User: The target is a DUF3221 domain-containing protein from Bacillaceae, possibly one domain of it: MEGIILEVTENKILLSENLSLDKYEDIKDKSISEIQEEERGIPLISLAYDNTEELSKGDEVKEWIDGDVFASYPEQAKAKKIQFKK

The starting binder is a nanobody, numbered sequentially along its chain: EVQLQASGGGFVQPGGSLRLSCAASGYTISEFHVGWFRQAPGKEREFVSAITAYEGGDTYYADSVKGRFTISRDNSKNTVYLQMNSLRAEDTATYYCAPVRLRRGSWGAFDSKYWGQGTQVTVSS

Folding the sequences together gives this model.
């Protein structure tokens, strides 16, 4: 799965799958609440991941999910691996 | 794992009405995009309608049901409804509800383990 990081905490990453850089630039300064209210159709997934220290908002990444996805919005899962996209 | 249970199906004459219910056990249904799908024997499952988790609950319909079917959510009952009016023979199918996601302009369900048994709707003279 590929996407752009919208938020990073110590143990979680909020990612939007297949988000274009143009769309990211339109929404990057909006809070998550504002995105949920104003931006229809933006996919959101919250990933549990321990090694977030080198990750930042706006990073383009590839990620691999470990186990099942909880089907809420945002979706919730554990990340097995996250790599910067070249 | 989230499973949603569809109920309220039955036999109805053409032009009649029926209301289906979609209930979540152990989860708050307003936290999910919820969709209705149907499958007639020998056919592939097709999208019917969806209601979003966004505030206000945006609604979407397949062209074949627009103007006849209405999706709604009642948070006090933790339930999504599908009101089906002006029913036709081609609406005969097993109806399912499931959590959905929007991908590339199309509403799709998560994988098949989120499906319940569905509820049969039969429209016949």
């Amino acid at each position: 799965m590929e996407g752009i990081i919208l938020e990073v905490t110590e143990n979680k990453i909020l990612l939007s799958e297949n988000l274009s850089l143009d769309k990211y630039e339109d929404i990057k300064d909006k809070s998550i609440s504002e995105i949920q209210e104003e931006e229809r159709g933006i996919p959101l997934i919250s990933l549990a991941y321990d090694n977030t220290e080198e990750l930042s908002k706006g990073d383009e990444v590839k990620e691999w999910i470990d186990g099942d996805v909880f089907a809420s919005y945002p979706e919730q899962a554990k990340a097995k691996k996250i790599q910067f996209k070249k | 794992e989230v499973q949603l249970q569809a109920s309220g199906g039955g036999f109805v004459q053409p032009g009649g009405s029926l209301r289906l219910s979609c209930a979540a056990s152990g989860y708050t249904i307003s936290e999910f995009h919820v969709g209705w799908f149907r499958q007639a024997p020998g056919k592939e499952r097709e999208f019917v309608s969806a209601i979003t988790a966004y505030e206000g609950g945006d609604t979407y319909y397949a062209d074949s049901v627009k103007g006849r079917f209405t999706i709604s959510r009642d948070n006090s009952k933790n339930t999504v409804y599908l009101q089906m009016n002006s029913l036709r023979a081609e609406d005969t199918a097993t109806y399912y509800c499931a959590p959905v996601r929007l991908r590339r302009g199309s509403w799709g369900a998560f994988d098949s383990k989120y499906w319940g048994q569905g509820t049969q709707v039969t429209v016949s003279s």

How does it sit on the target?

Advisor: It has no reliably predicted placement. All structures and effects on binding here are computed, not measured. Each step is compared with the working design, the best so far.

User: What does Y114→I do in the binder's CDR3?

Advisor: It is predicted to be deleterious. A branched aliphatic side chain replaces an aromatic one, but neither version docks convincingly, so contacts offer no explanation.

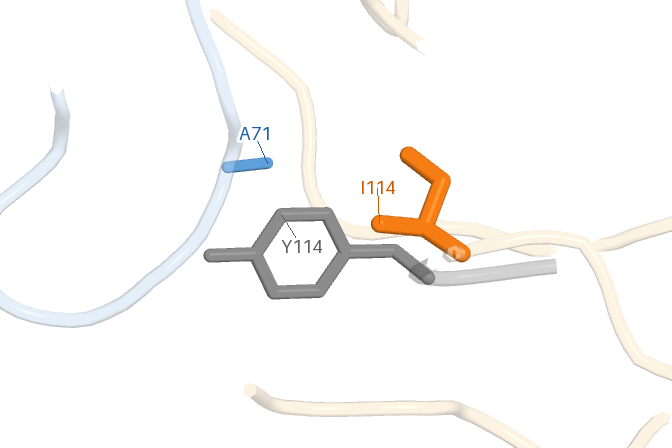
Y114→I with target A71; in close-ups the old side chain is gray, the new one orange and the target's residues blue. Here and below, any dashes link polar atoms that lie close in one sampled model; some don't hold up in repeat predictions, and the text doesn't count them.

User: And R103→K, in the same loop?

Advisor: Predicted binding is reduced. Lysine keeps the positive charge without arginine's broad hydrogen-bonding group. The placement remains uncertain, and R103 stays.

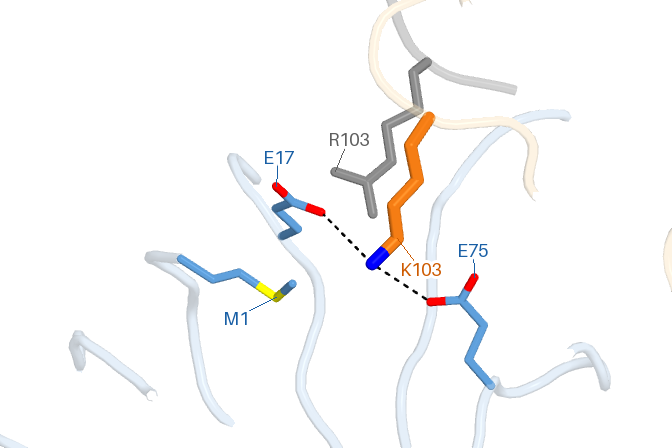
R103→K with target M1, E17 and E75.

User: What about E31→L/E55→D/L102→A, one substitution in each CDR?

Advisor: The combination is computed to be unfavorable. It removes one acid, shortens another and trims a leucine, with no dependable pose to show which matters.

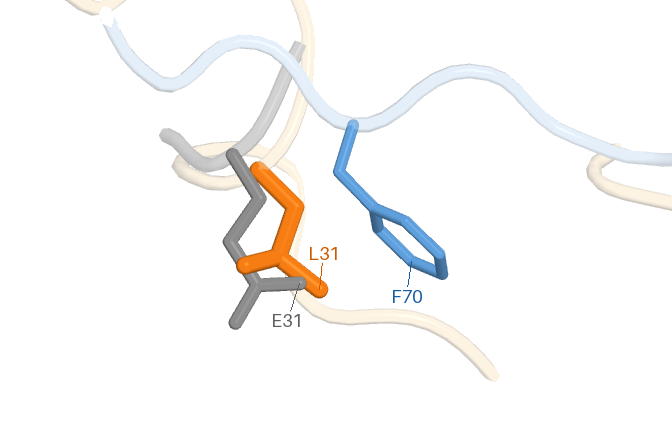
E31→L with target F70.

User: How does L102→R/R103→N/F110→K fare in CDR3?

Advisor: It is inferior by the score. Two hydrophobic residues become positively charged and an arginine becomes neutral, but the nanobody still finds no definite site.

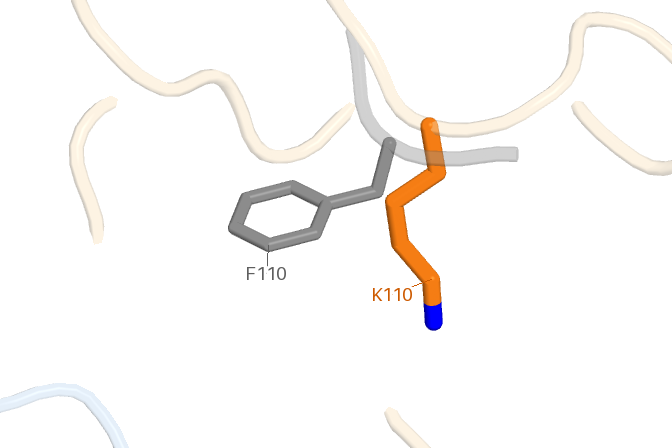
F110→K, with no target residue near enough to draw.

User: What happens with F32→V/D58→Q/P99→M, across the three loops?

Advisor: This step is predicted to be deleterious. An aromatic ring, a negative charge and a rigid proline go together, and the unresolved docking leaves the cause open.

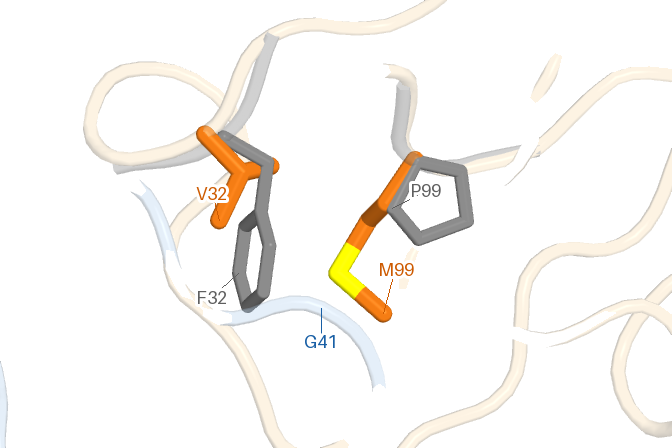
F32→V/P99→M with target G41.

User: And H33→T in CDR1 with K113→A in CDR3?

Advisor: Predicted binding is reduced. Both side chains shrink, again without a trustworthy pose to interpret. The starting sequence remains the working design.

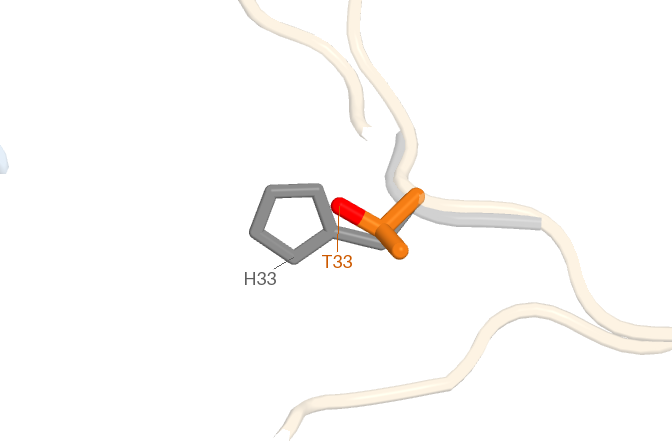
H33→T, with no target residue in drawing range.

User: What does D58→A do in CDR2?

Advisor: It is predicted to be beneficial and is carried forward. The nanobody now settles on the target, although A58 itself makes no lasting contact. This position lies near the target's acidic E37, E38 and E39, so removing a negative charge plausibly relieves repulsion.

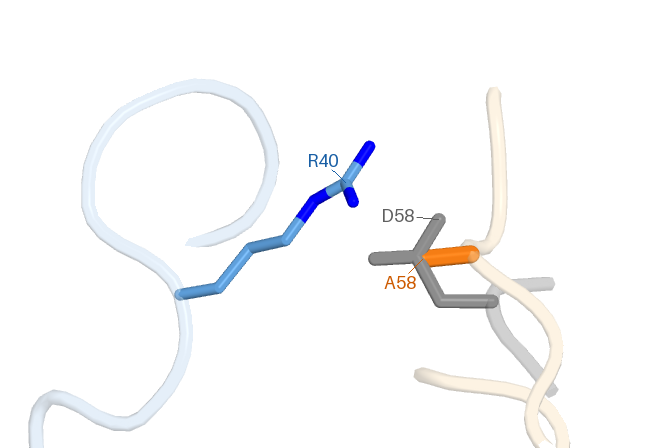
D58→A with target R40.

User: What about Y54→R, also in CDR2?

Advisor: Predicted binding is essentially unchanged, so Y54 stays. The tyrosine rests against target I32, Q36 and Y73 and hydrogen-bonds to the Y73 backbone. Arginine keeps only that bond. Elsewhere, binder T52 loses a hydrogen bond to target Q36, and binder R103 a salt bridge to target E17. The contacts do not explain why these losses cost so little.

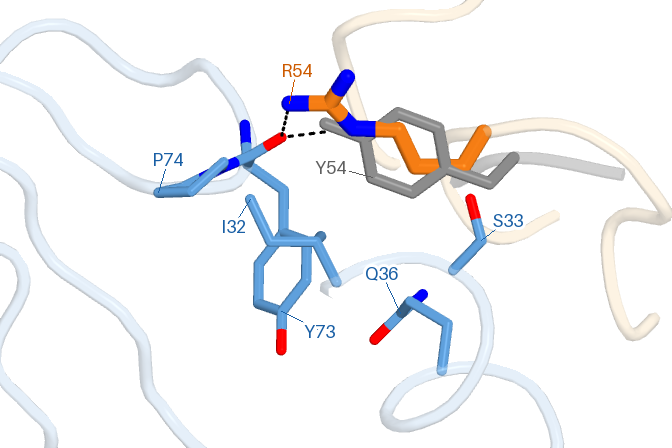
Y54→R with target I32, Q36 and Y73.

User: How does Y54→N/G56→N/A58→W fare in that loop?

Advisor: The modelled interface improves, and all three join the working design. N54 trades the tyrosine's contacts for packing against target E37. Where G56 and A58 had no steady partners, N56 hydrogen-bonds through its backbone to E37, and W58 lies against target R40.

The binder's E55 also gains a backbone bond to E37, and its F110 meets target V69 and F70, while T52 loses its bond to Q36. The broader grip may explain the gain, but no single substitution can be credited.

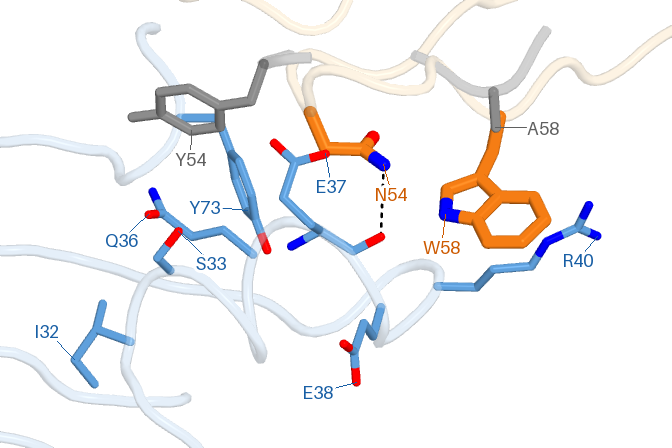
Y54→N/A58→W with target Q36, E37, R40 and Y73.

User: What about Y27→A/W58→A/P99→H, one in each CDR?

Advisor: Predicted binding is sharply reduced, and the pose becomes uncertain. Binder Y27 had packed against target F70, W58 against R40 and P99 against A71. Disturbing three packing sites probably removes too much support, though their shares cannot be separated.

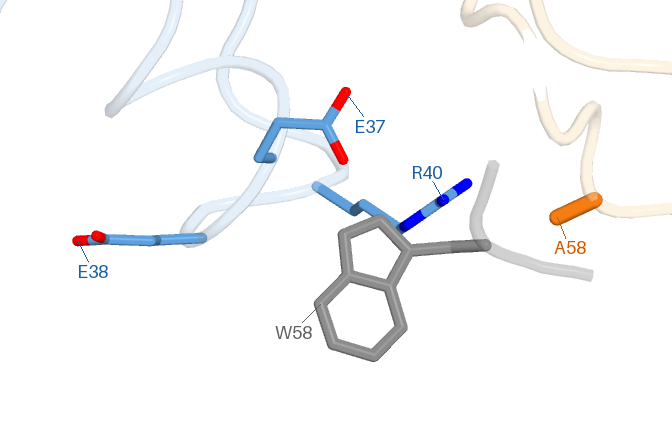
W58→A with target E37, E38 and R40.

User: And W58→D alone?

Advisor: It is computed to be strongly unfavorable. The ring that leaned on target R40 is gone, and so is any clear placement. Aspartate could in principle pair with that arginine, but the neighboring glutamates probably repel it. That reading fits the earlier gain from D58→A.

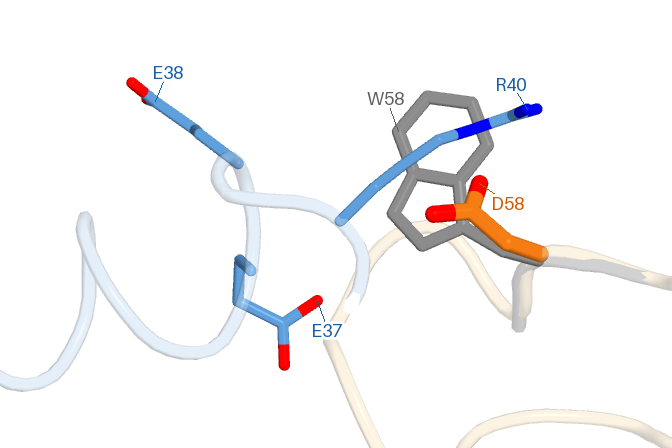
W58→D with target E37, E38 and R40.

User: What does E31→S in CDR1 do with Y114→S in CDR3?

Advisor: The modelled interface improves greatly, and both are kept. S31 preserves the glutamate's backbone-to-backbone hydrogen bond with target Y73, while S114 gives up the tyrosine's packing on target A71. Binder W58 gains a hydrogen bond to the backbone of target E37, and N54 stops packing against that residue. Shedding another negative charge may suit this acidic target, but the two substitutions are not tested separately.

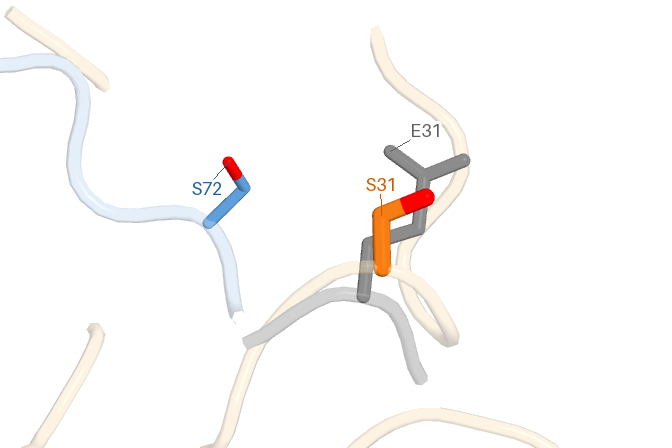
E31→S with target S72.

User: What about F32→L, next along CDR1?

Advisor: It is predicted to be highly deleterious. F32 lies against target F70, A71 and S72, and with leucine the docking is no longer reliable. Since this substitution comes alone, it suggests that hydrophobicity is not enough here and that the flat ring's size and shape matter.

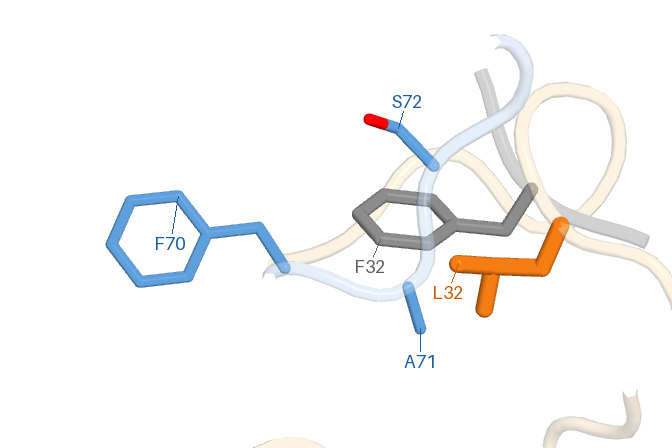
F32→L with target F70, A71 and S72.

User: How does E55→D in CDR2 fare with R101→M/L102→F in CDR3?

Advisor: The modelled interface deteriorates badly, although a pose survives. D55 keeps both the backbone bond to target E37 and the like-charge proximity to it. M101 replaces the arginine's salt bridge to target E75 with packing on Y73 and E75. L102 only grazed target R40, whereas F102 rests on G41.

Binder R103 picks up a salt bridge to E75, so that charge still has a partner. Losing R101's bridge may contribute, but the contacts do not fully explain so large a drop.

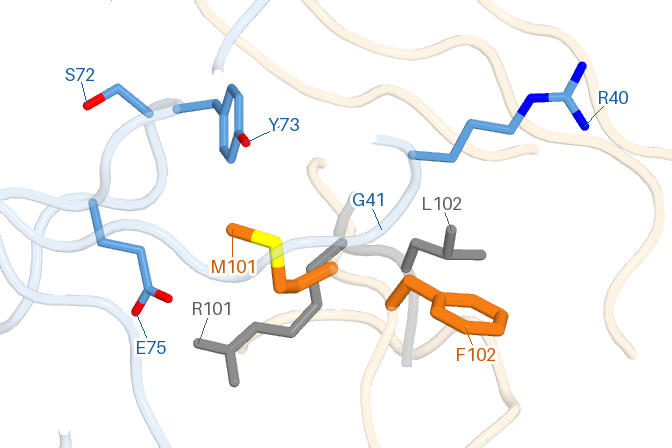
R101→M/L102→F with target R40, G41, Y73 and E75.

User: And S31→P/N54→H, in CDR1 and CDR2?

Advisor: The pair is far inferior by the score and leaves no dependable pose. S31 had made the backbone bond with target Y73, while N54 only brushed Q36, E37 and Y73. Proline lacks an amide hydrogen and restricts the backbone, so it could disrupt that pairing, though this step does not isolate it.

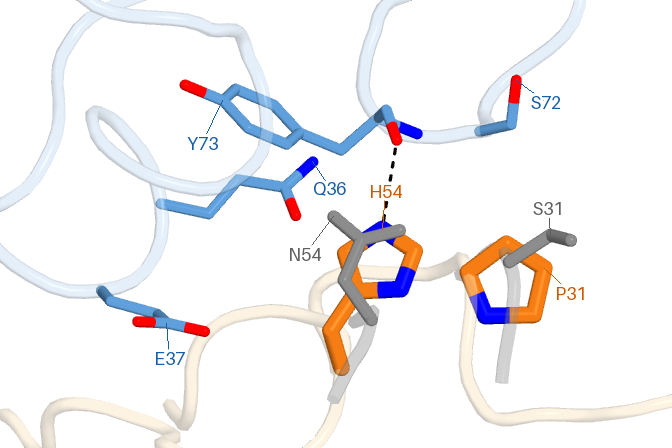
S31→P/N54→H with target Q36, E37, S72 and Y73.

User: What happens with Y27→G/F32→Y/P99→K, in CDR1 and CDR3?

Advisor: Predicted binding is greatly reduced, and the placement becomes unclear. The three original residues together cover target F70, A71 and S72. Glycine removes a ring, tyrosine adds a hydroxyl and lysine brings a charge to a largely nonpolar patch. Any of these could spoil the fit.

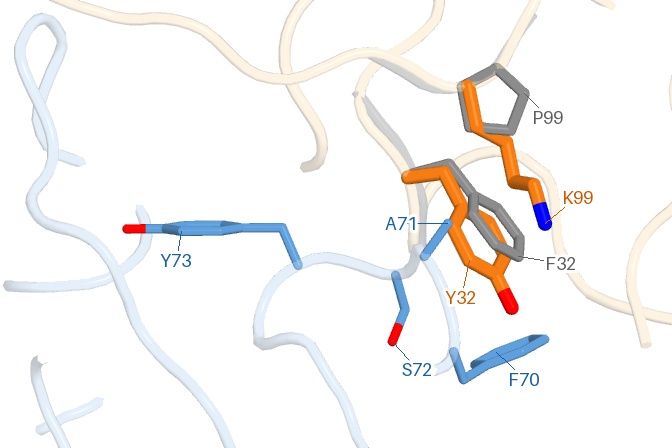
F32→Y/P99→K with target F70, A71, S72 and Y73.

User: What about S31→H/N54→H/N56→H, in CDR1 and CDR2?

Advisor: This step is computed to be favorable, and all three are adopted. H31 keeps the backbone pairing with target Y73. Where N54 made only glancing contact, H54 packs against target Q36 and hydrogen-bonds to the Y73 backbone. H56 retains its own backbone's bond to target E37 but loses the asparagine's packing and second bond there. Binder E55 no longer brings its charge close to E37.

The fuller contact at 54 and the eased repulsion may both help. H54 also appears alongside P31 in the earlier step, which points to proline as the likelier problem there.

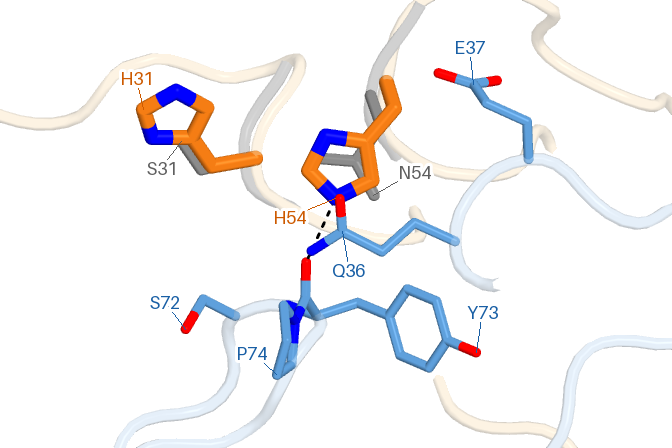
S31→H/N54→H with target Q36, E37, S72 and Y73.

User: How does F32→W/E55→T/F110→V fare, across the three loops?

Advisor: It is predicted to be strongly deleterious, with no reliable pose remaining. F32 had contacted target F70, A71 and S72, E55 had bonded through its backbone to E37, and F110 had spanned V69, F70, A71 and E75. Tryptophan may be too bulky and valine too small, but neither effect is isolated from the threonine's.

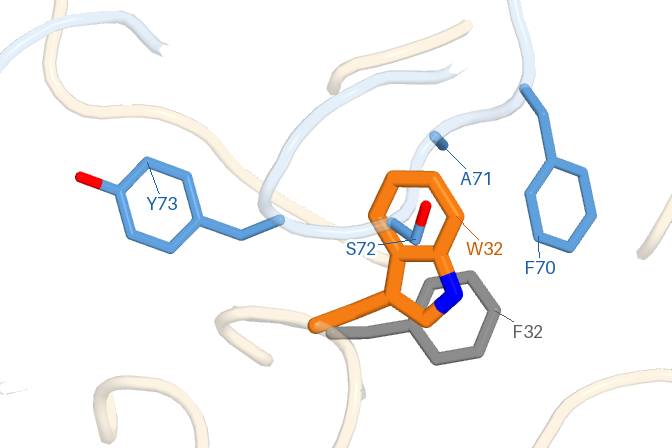
F32→W with target F70, A71, S72 and Y73.

User: Which design comes out best overall?

Advisor: It is the one carrying E31→H/Y54→H/G56→H/D58→W/Y114→S, with a confidently modelled interface and far better predicted binding than the start.

Its sequence is: EVQLQASGGGFVQPGGSLRLSCAASGYTISHFHVGWFRQAPGKEREFVSAITAHEHGWTYYADSVKGRFTISRDNSKNTVYLQMNSLRAEDTATYYCAPVRLRRGSWGAFDSKSWGQGTQVTVSS

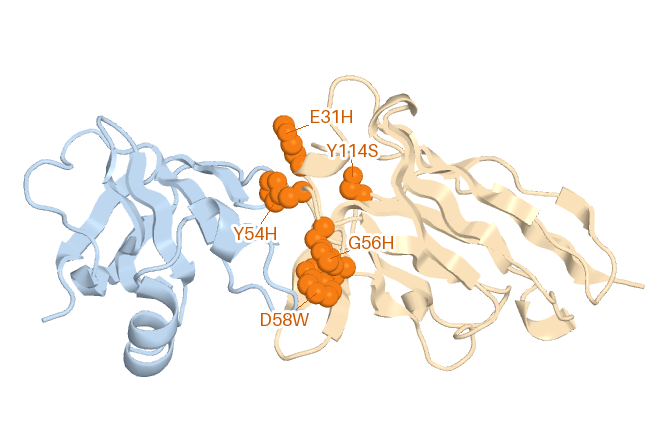
The whole final complex, with the target pale blue, the binder pale orange and side chains that differ from the start as orange spheres.

User: What does this target want from a binder?

Advisor: The predictions favor nonpolar and aromatic cover over the target loop from V69 to Y73. Binder F32 and F110 each span several residues there, V2 and Y27 meet F70, P99 meets A71, and H33 and A53 rest against Y73. The clearest case is phenylalanine at 32, where even leucine is strongly disfavored.

Around that patch they favor hydrogen bonds involving backbone atoms. Binder position 31 pairs with target Y73 whether it is glutamate, serine or histidine, and H54 reaches the Y73 backbone while packing on Q36. The backbones of binder E55 and H56 engage target E37. A large, uncharged W58 bonds to the E37 backbone and covers E38 and E39, while framework Y60 bonds to the E39 backbone. Binder R101 supplies a positive partner for target E75.

The predictions argue against aspartate at 58 and probably against proline at 31. They also disfavor reworking the packing residues 27, 32, 99 and 110 or replacing R101, although outside position 32 that evidence comes only from combined substitutions.